Engineer: The target is a DUF4258 domain-containing protein from Oleispira.

Target sequence: MILLSATRYRLLFLLISVSVSFIAENIQAECRDFDAISAANQKAASFFKKAEVFHPAVIQKIHHPTRKKEVASYIKTGSKRYSIFTLVDHNCKVEFRKRTRQGD

Starting binder sequence: QFPSLSENDRNAVLNLMEDYEETRMSAIKQGKSGEEVRAALRESGLDNLNYMIEILKSAIKNGASPEDIKKVIKIFIIILQ

Predicted structure:
Amino acid sequence: MILLSATRYRLLFLLISVSVSFIAENIQAECRDFDAISAANQKAASFFKKAEVFHPAVIQKIHHPTRKKEVASYIKTGSKRYSIFTLVDHNCKVEFRKRTRQGD
Amino acid sequence: QFPSLSENDRNAVLNLMEDYEETRMSAIKQGKSGEEVRAALRESGLDNLNYMIEILKSAIKNGASPEDIKKVIKIFIIILQ
């Protein structure tokens, strides 16, 4: 009787723990603008060994229906300057879209 | 010419080729020797290596033909020489 009660509490605790884990996984509905900009700049800088951000990134638009944020990052390597456009999903995952070289 | 690349992927390759030529012309205008120009181009190519990898991944994801992928790789090898 006591062993059966202890087994039920352990099973209930396990089920509650798993349920809380699923709830935590589903809480994040959107990558916040600050986090999206940070992730985009990190991805854009990773294209170069000696990258430097020379202008704050800009959220260009939010795509529908995906709600991906299009971010322009501004990276320089020595005297060369680039605009790097990425898409950031609701999990803050970054996908490269295009690069353009700015005139000097 | 890359008939099977998406417009974005084609423009990315063209951007890299233009970047290579601008680096070469800038080094020549600075009066660098042939060896110094080659060294500048190699350094620029290595600095762009992750970008080259991203282009190839994008082209493969977008269904580029093996023929066009080989052409892109040949261009990247020339840049990295």

Analyst: All structures and outcomes here are a model's predictions, plausible but never checked by measurement.

Engineer: The first variant edits the binder with Asn48→Tyr and Glu54→Gly. Asn48 hydrogen-bonds to the target's Arg99, while Glu54 pairs with its Lys43 and rests against its Phe47. What happens?

Analyst: Predicted binding is reduced, and no reliable bound arrangement emerges. Glycine gives up the salt bridge and tends to loosen helices, though tyrosine's bulk could also matter.

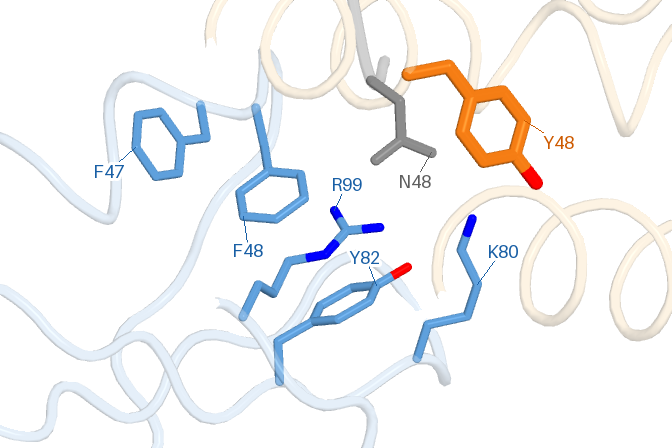
Asn48→Tyr laid onto the earlier pose, with the old side chain gray, the new one orange, and target residues including Phe48 and Arg99 blue. Only one of the repeated predictions is pictured each time, with dashes for its possible hydrogen bonds; the description keeps to bonds found in a majority of the models.

Engineer: Back on the starting design, what about Glu22→Asp with Lys70→Gln? Glu22 forms a salt bridge with the target's Arg101, close to its Asp104; Lys70 has no lasting contact.

Analyst: Predicted affinity decreases, and the binder's placement becomes uncertain. A shorter acid may reach Arg101 less well, but an indirect effect of Gln70 remains possible.

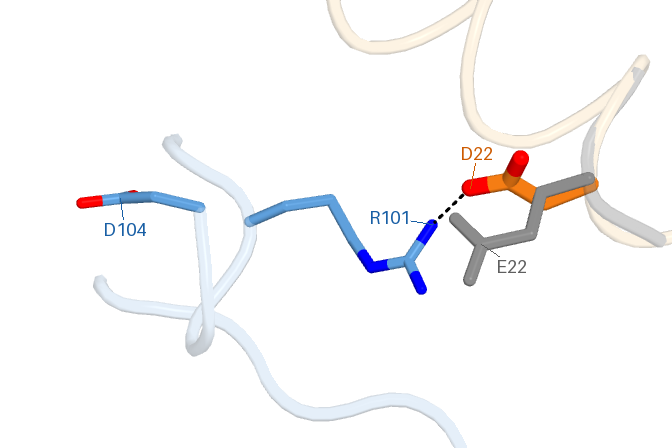
Glu22→Asp with target Arg101 and Asp104.

Engineer: And Asn15→Asp with Asp19→Tyr? Asn15 hydrogen-bonds to the target's Arg99. Asp19 pairs with its Arg101 and lies against its Tyr82, sharing a hydrogen bond.

Analyst: The combination is predicted to be damaging, with no dependable complex. A large neutral ring at 19 cannot replace the salt bridge, which may explain it.

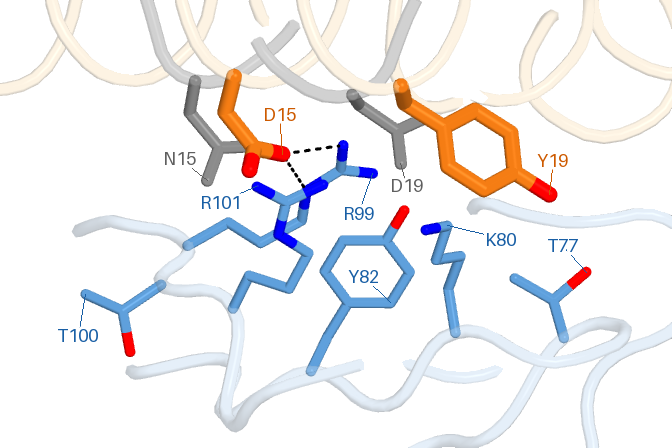
Asp19→Tyr and Asn15→Asp near target Tyr82, Arg99 and Arg101.

Engineer: Asp19→Glu keeps the charge facing Arg101. It comes with Asp47→Tyr, where the aspartate only grazes the target's Phe47, Phe48, Lys49 and Thr77.

Analyst: Predicted binding is reduced, and the docking is unclear. Side-chain length may matter at 19, or tyrosine may crowd the target's loop.

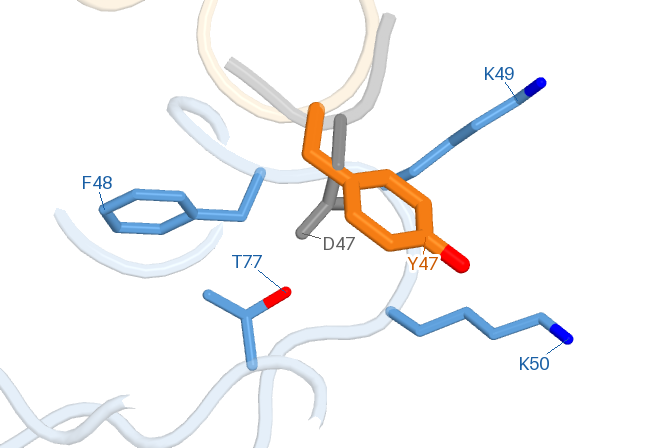
Asp47→Tyr beside target Phe48, Lys49, Lys50 and Thr77.

Engineer: What about Asp19→Gln, again opposite Tyr82 and Arg101, with Asn50→Ala? Asn50 hydrogen-bonds to the backbone of the target's Ser46 and leans on its Phe47.

Analyst: Predicted affinity decreases, without a trustworthy pose. Glutamine lacks the charge and alanine the hydrogen-bonding group, so either loss could be responsible.

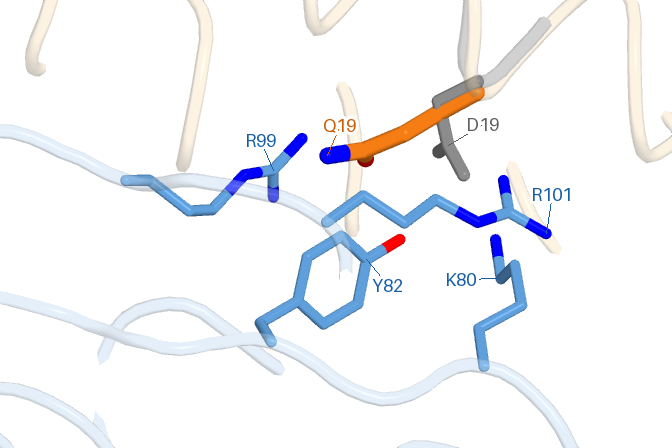
Asp19→Gln overlaid on the earlier pose near target Tyr82 and Arg101.

Engineer: Asp19→Gly removes that same side chain altogether. Its partner is Leu46→Phe, whose leucine brushes the target's Lys49.

Analyst: This is predicted to be damaging, and the binder finds no clear seat. Losing the grip on Tyr82 and Arg101 seems likelier to matter than changing a marginal contact.

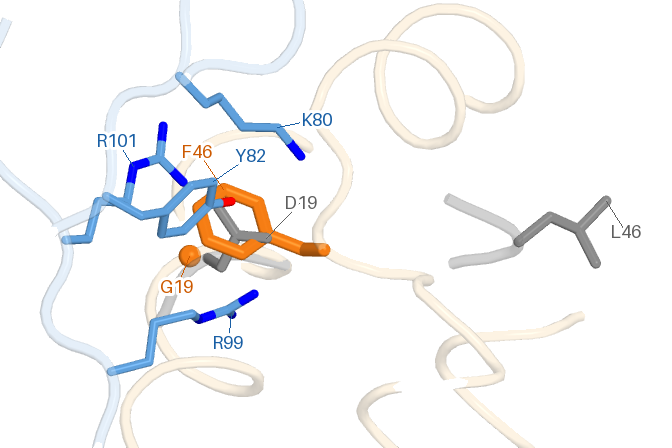
Asp19→Gly and Leu46→Phe overlaid on the earlier pose, with target Tyr82 and Arg101.

Engineer: How does Asp19→Gln fare with Glu54→Asn? The original acids pair with the target's Arg101 and Lys43, respectively.

Analyst: Predicted binding is reduced, leaving the complex unresolved. Neutral amides probably cannot stand in for acids against this positively charged surface.

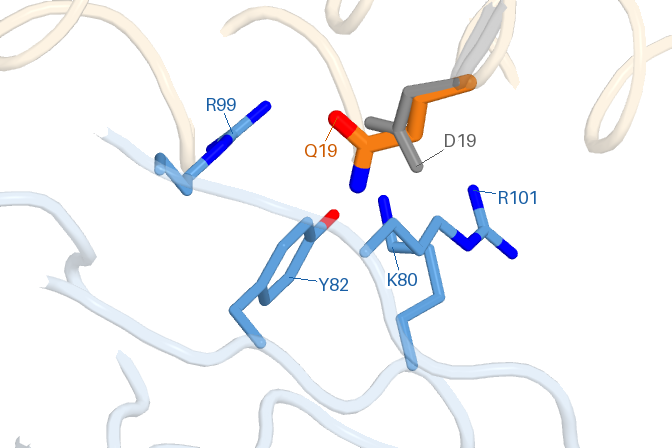
Asp19→Gln superimposed on the earlier pose beside target Lys80, Tyr82 and Arg101.

Engineer: Next come Asn15→Arg, at the hydrogen bond to the target's Arg99, and Asp47→Glu, which lengthens the acid skimming its loop.

Analyst: Predicted affinity decreases, and no convincing arrangement appears. Arg15 might repel Arg99, although the longer acid could also fit poorly.

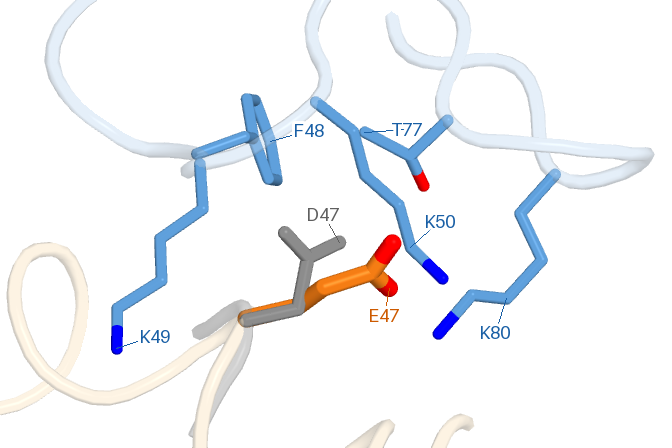
Asp47→Glu superimposed on the earlier pose near target Lys49, Lys50 and Thr77.

Engineer: And Asn15→Met with Glu22→Asp? The old residues engage the target's Arg99 and Arg101.

Analyst: The pair is predicted to be damaging, with the pose in doubt. Methionine lacks asparagine's hydrogen-bonding amide, and Asp22 may fall short. The starting design remains the best design so far.

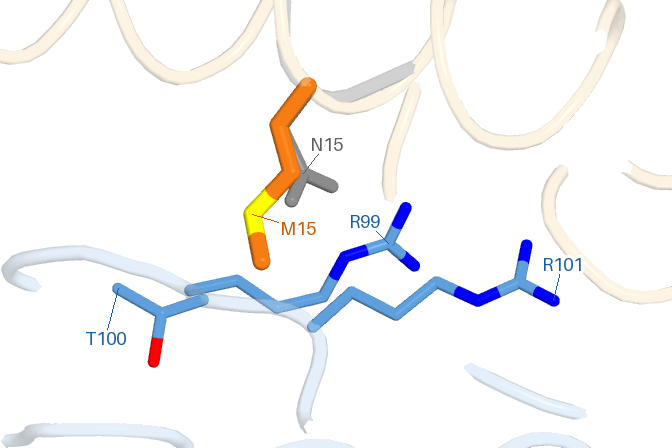
Asn15→Met laid onto the earlier pose by target Arg99, Thr100 and Arg101.

Engineer: What about Thr23→Asp with Glu54→Asp? Thr23 just reaches the target's Lys80 and Arg101, while Glu54 meets its Lys43 and Phe47.

Analyst: Predicted binding is greatly improved. Asp23 forms salt bridges with Lys80 and Arg101, Asp54 retains the glutamate's partners, and the binder's Asp47 gains a hydrogen bond to the target's Thr77. The added charge pairing is a plausible cause, though neither edit appears alone. Both carry forward in the best design so far.

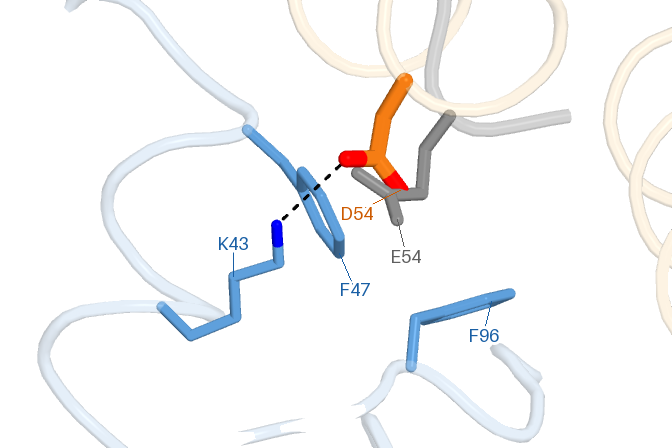
Glu54→Asp with target Lys43, Phe47 and Phe96.

Engineer: From there, take Leu16→Ile and Asp54→Lys. Leu16 lightly contacts the target's Arg99, and Asp54 pairs with its Lys43 beside Phe47.

Analyst: Predicted affinity decreases sharply. Ile16 keeps the faint contact, and Lys54 lies against the target's Phe47 and Phe96, but the salt bridge disappears, as does the binder's hydrogen bond from Asp47 to Thr77. Reversing the charge near Lys43 is the likelier cause.

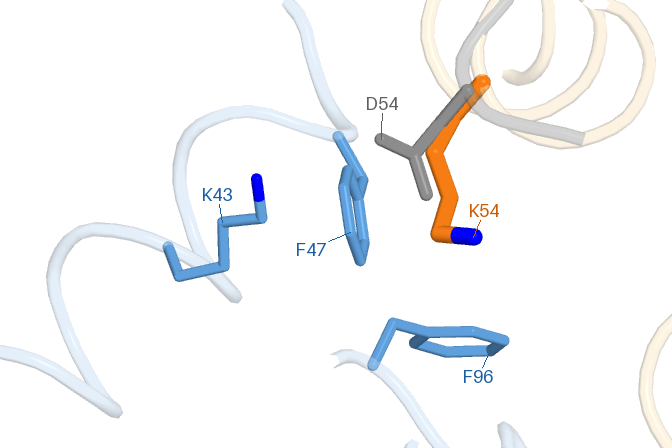
Asp54→Lys with target Lys43, Phe47 and Phe96.

Engineer: What do Asn48→Gln and Ile79→Met do? Asn48 hydrogen-bonds to the target's Arg99, and Ile79 has no consistent target contact.

Analyst: They are predicted to be advantageous. Gln48 keeps that bond and also nestles against the target's Phe48, while Met79 stays out of the interface. The binder's Glu43 gains a salt bridge to the target's Lys50, and its Asp47 hydrogen-bonds to the backbone of Lys49 and Lys50, although its Asn15 loses some packing against Arg99. The longer amide may seat the helix better against the loop, but Met79 could contribute. This becomes the best design so far.

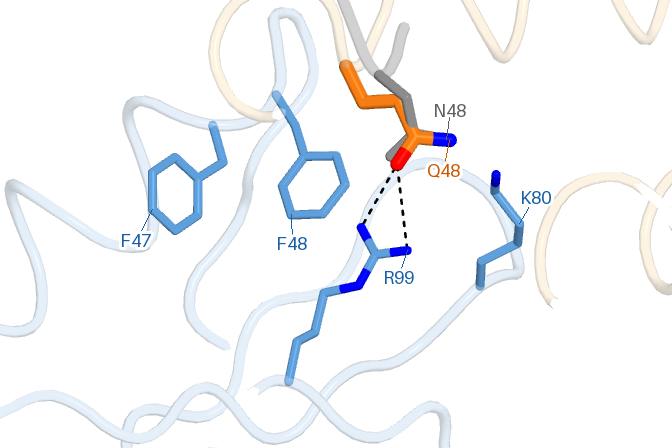
Asn48→Gln among target Phe47, Phe48, Lys80 and Arg99.

Engineer: On that design, consider Glu22→Arg and Tyr51→Trp. Glu22 now simply rests on the target's Arg101, and Tyr51 sits against its Phe47, Phe96 and Arg99.

Analyst: Predicted binding is greatly reduced. Trp51 keeps the same neighbours, but Arg22 puts a positive charge beside Arg101. The binder's Asp19 loses its salt bridge to the target's Lys80 and a backbone hydrogen bond with Arg101, and its Asp23 loses packing against Lys80. Repulsion may disturb this acidic cluster, though the larger ring could share the blame.

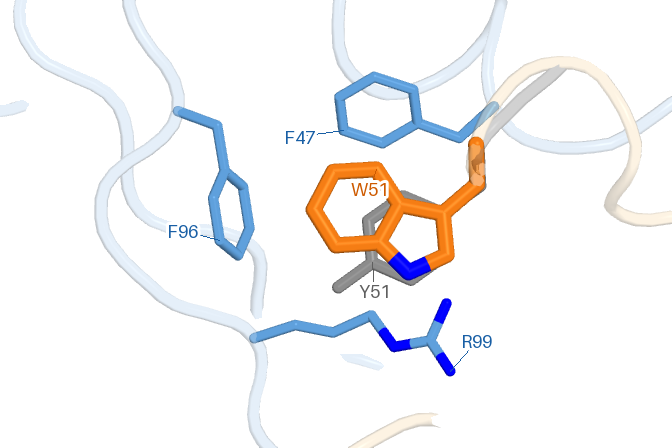
Tyr51→Trp with target Phe47, Phe96 and Arg99, the old binder laid onto the new pose.

Engineer: And Leu46→Arg with Gln48→Trp? Leu46 now has no persistent contact, while Gln48 touches the target's Phe48 and bonds to its Arg99.

Analyst: Predicted affinity decreases steeply, with no credible docking. Tryptophan may be too bulky, and arginine adds positive charge near a lysine-bearing target loop.

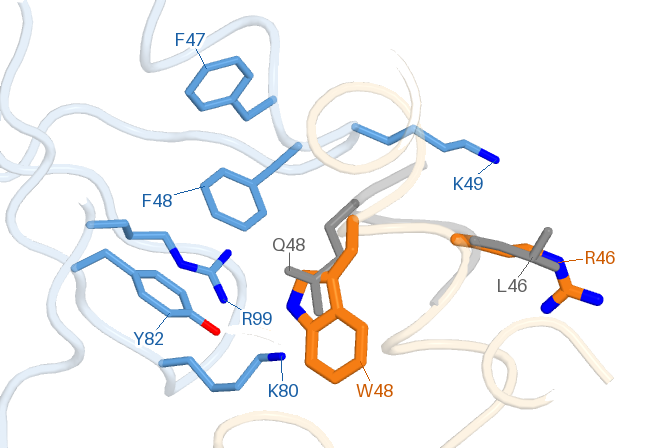
Gln48→Trp and Leu46→Arg overlaid on the earlier pose near target Phe48, Lys49 and Arg99.

Engineer: Gln48→Ile and Asn50→Ile replace the amides that hydrogen-bond to the target's Arg99 and Ser46 backbone.

Analyst: That is predicted to be severely damaging, and the binding mode is undetermined. Despite the target's nearby phenylalanines, hydrophobic side chains apparently do not make up for those polar bonds.

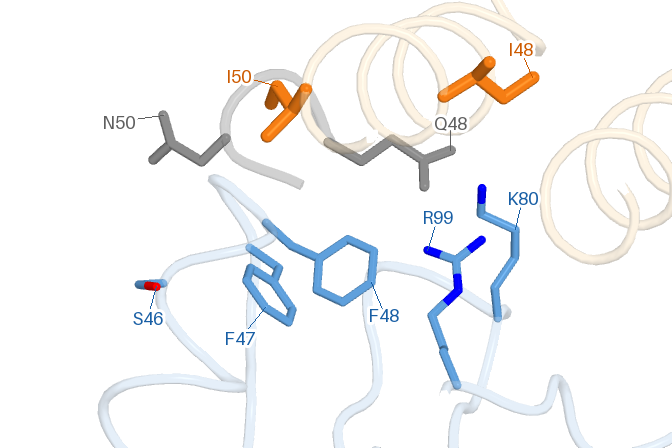
Gln48→Ile and Asn50→Ile overlaid on the earlier pose with target Ser46, Phe47, Phe48 and Arg99.

Engineer: What about Glu22→Leu, against the target's Arg101, with Gln48→Ser, between its Phe48 and Arg99?

Analyst: Predicted binding is much reduced. Leu22 still lies on Arg101, but Ser48 only skims Phe47, Phe48 and Arg99. The binder's Asp19 gains packing against Arg101 and loses its salt bridge to the target's Lys80. Serine is probably too short, and removing an acid may add to the cost.

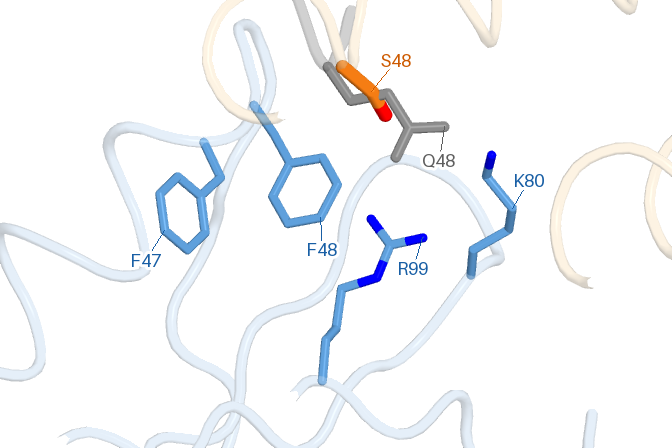
Gln48→Ser near target Phe47, Phe48 and Arg99.

Engineer: Next are Ser44→Phe and Gln48→Asp. Ser44 hydrogen-bonds to the target's Lys80, and Gln48 to its Arg99.

Analyst: Predicted affinity decreases markedly, and no firm pose results. An acid might seem suited to Arg99, but aspartate has less reach than glutamine. Phenylalanine also removes serine's hydroxyl and may crowd Lys80.

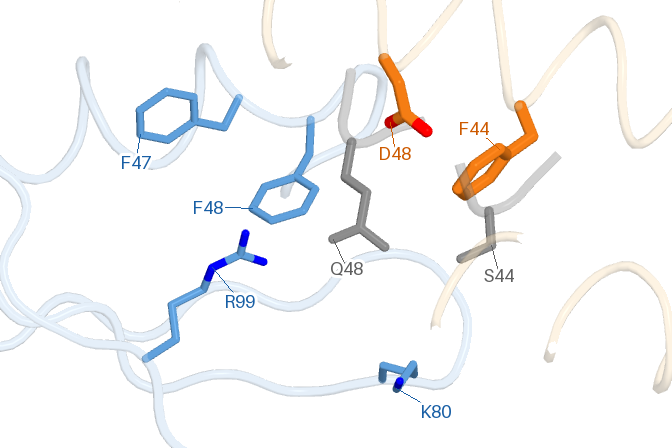
Gln48→Asp and Ser44→Phe with target Phe48, Lys80 and Arg99.

Engineer: How about Asp47→Tyr with Gln48→Met? Asp47 now hydrogen-bonds to the target's Thr77 and the backbone of Lys49 and Lys50, while Gln48 meets Phe48 and Arg99.

Analyst: These are predicted to be highly damaging, with the binder's position unsettled. Methionine roughly matches glutamine's length without its amide, and tyrosine probably cannot reproduce aspartate's compact bonding to the loop.

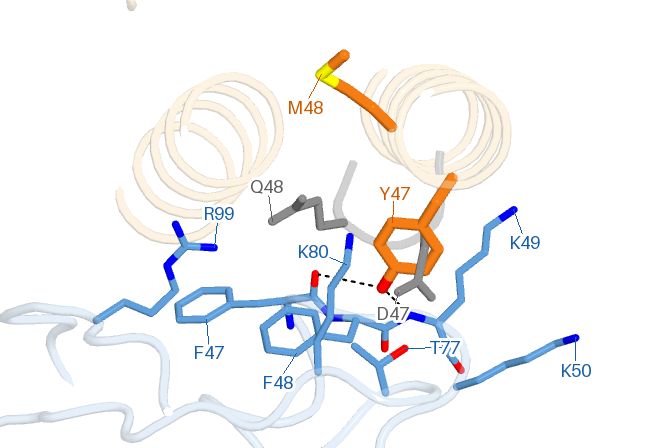
Asp47→Tyr and Gln48→Met beside target Phe48, Lys49, Lys50, Thr77 and Arg99.

Engineer: And Tyr51→Arg with Asp54→Gly? Tyr51 covers the target's Phe47, Phe96 and Arg99, and Asp54 pairs with its Lys43.

Analyst: Predicted binding is heavily reduced, and no well-defined complex forms. Trading an aromatic ring for a positive charge near Arg99, while deleting an acid, probably weakens both packing and attraction.

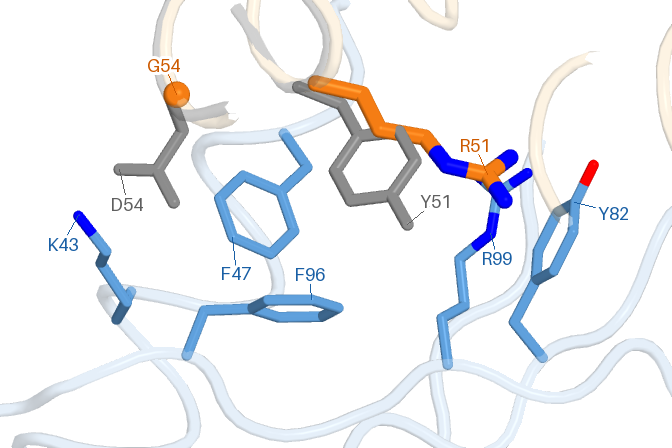
Tyr51→Arg and Asp54→Gly laid onto the earlier pose with target Lys43, Phe47, Phe96 and Arg99.

Engineer: Which design comes out best overall?

Analyst: The one carrying Thr23→Asp, Asn48→Gln, Glu54→Asp and Ile79→Met. Its predicted binding is greatly improved over the start, and its interface is confidently modelled.

Final binder sequence: QFPSLSENDRNAVLNLMEDYEEDRMSAIKQGKSGEEVRAALRESGLDQLNYMIDILKSAIKNGASPEDIKKVIKIFIIMLQ

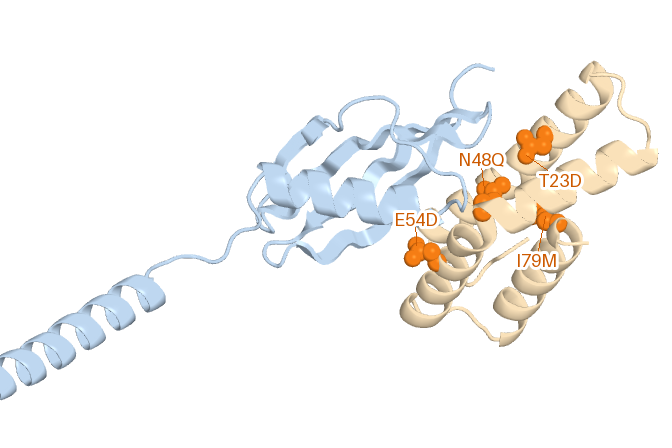
The whole final complex, with the target pale blue, the binder pale orange and the changed side chains as orange spheres.

Engineer: So what does this target want from a binder?

Analyst: The predictions favor acids and hydrogen-bonding side chains around an aromatic contact, though paired edits leave each position's share uncertain. On the binder's first helix, Asp19 and Asp23 pair with the target's Lys80 and Arg101, and Asp19 also engages Tyr82 and Arg99. The binder's Asn15 bonds to Arg99, and its Glu22 rests on Arg101.

On the second helix, the favored residues are acids at 43 and 54 for the target's Lys50 and Lys43, a small hydroxyl at 44 for Lys80, and aspartate at 47 for Thr77 and the loop backbone. Glutamine at 48 spans the target's Phe48 and Arg99, asparagine at 50 bonds to its Ser46 backbone, and tyrosine at 51 covers its Phe47 and Phe96.

The predictions argue against adding positive charge to this face, removing its acids, or replacing its hydrogen-bonding residues with bulky, hydrophobic or overly short ones.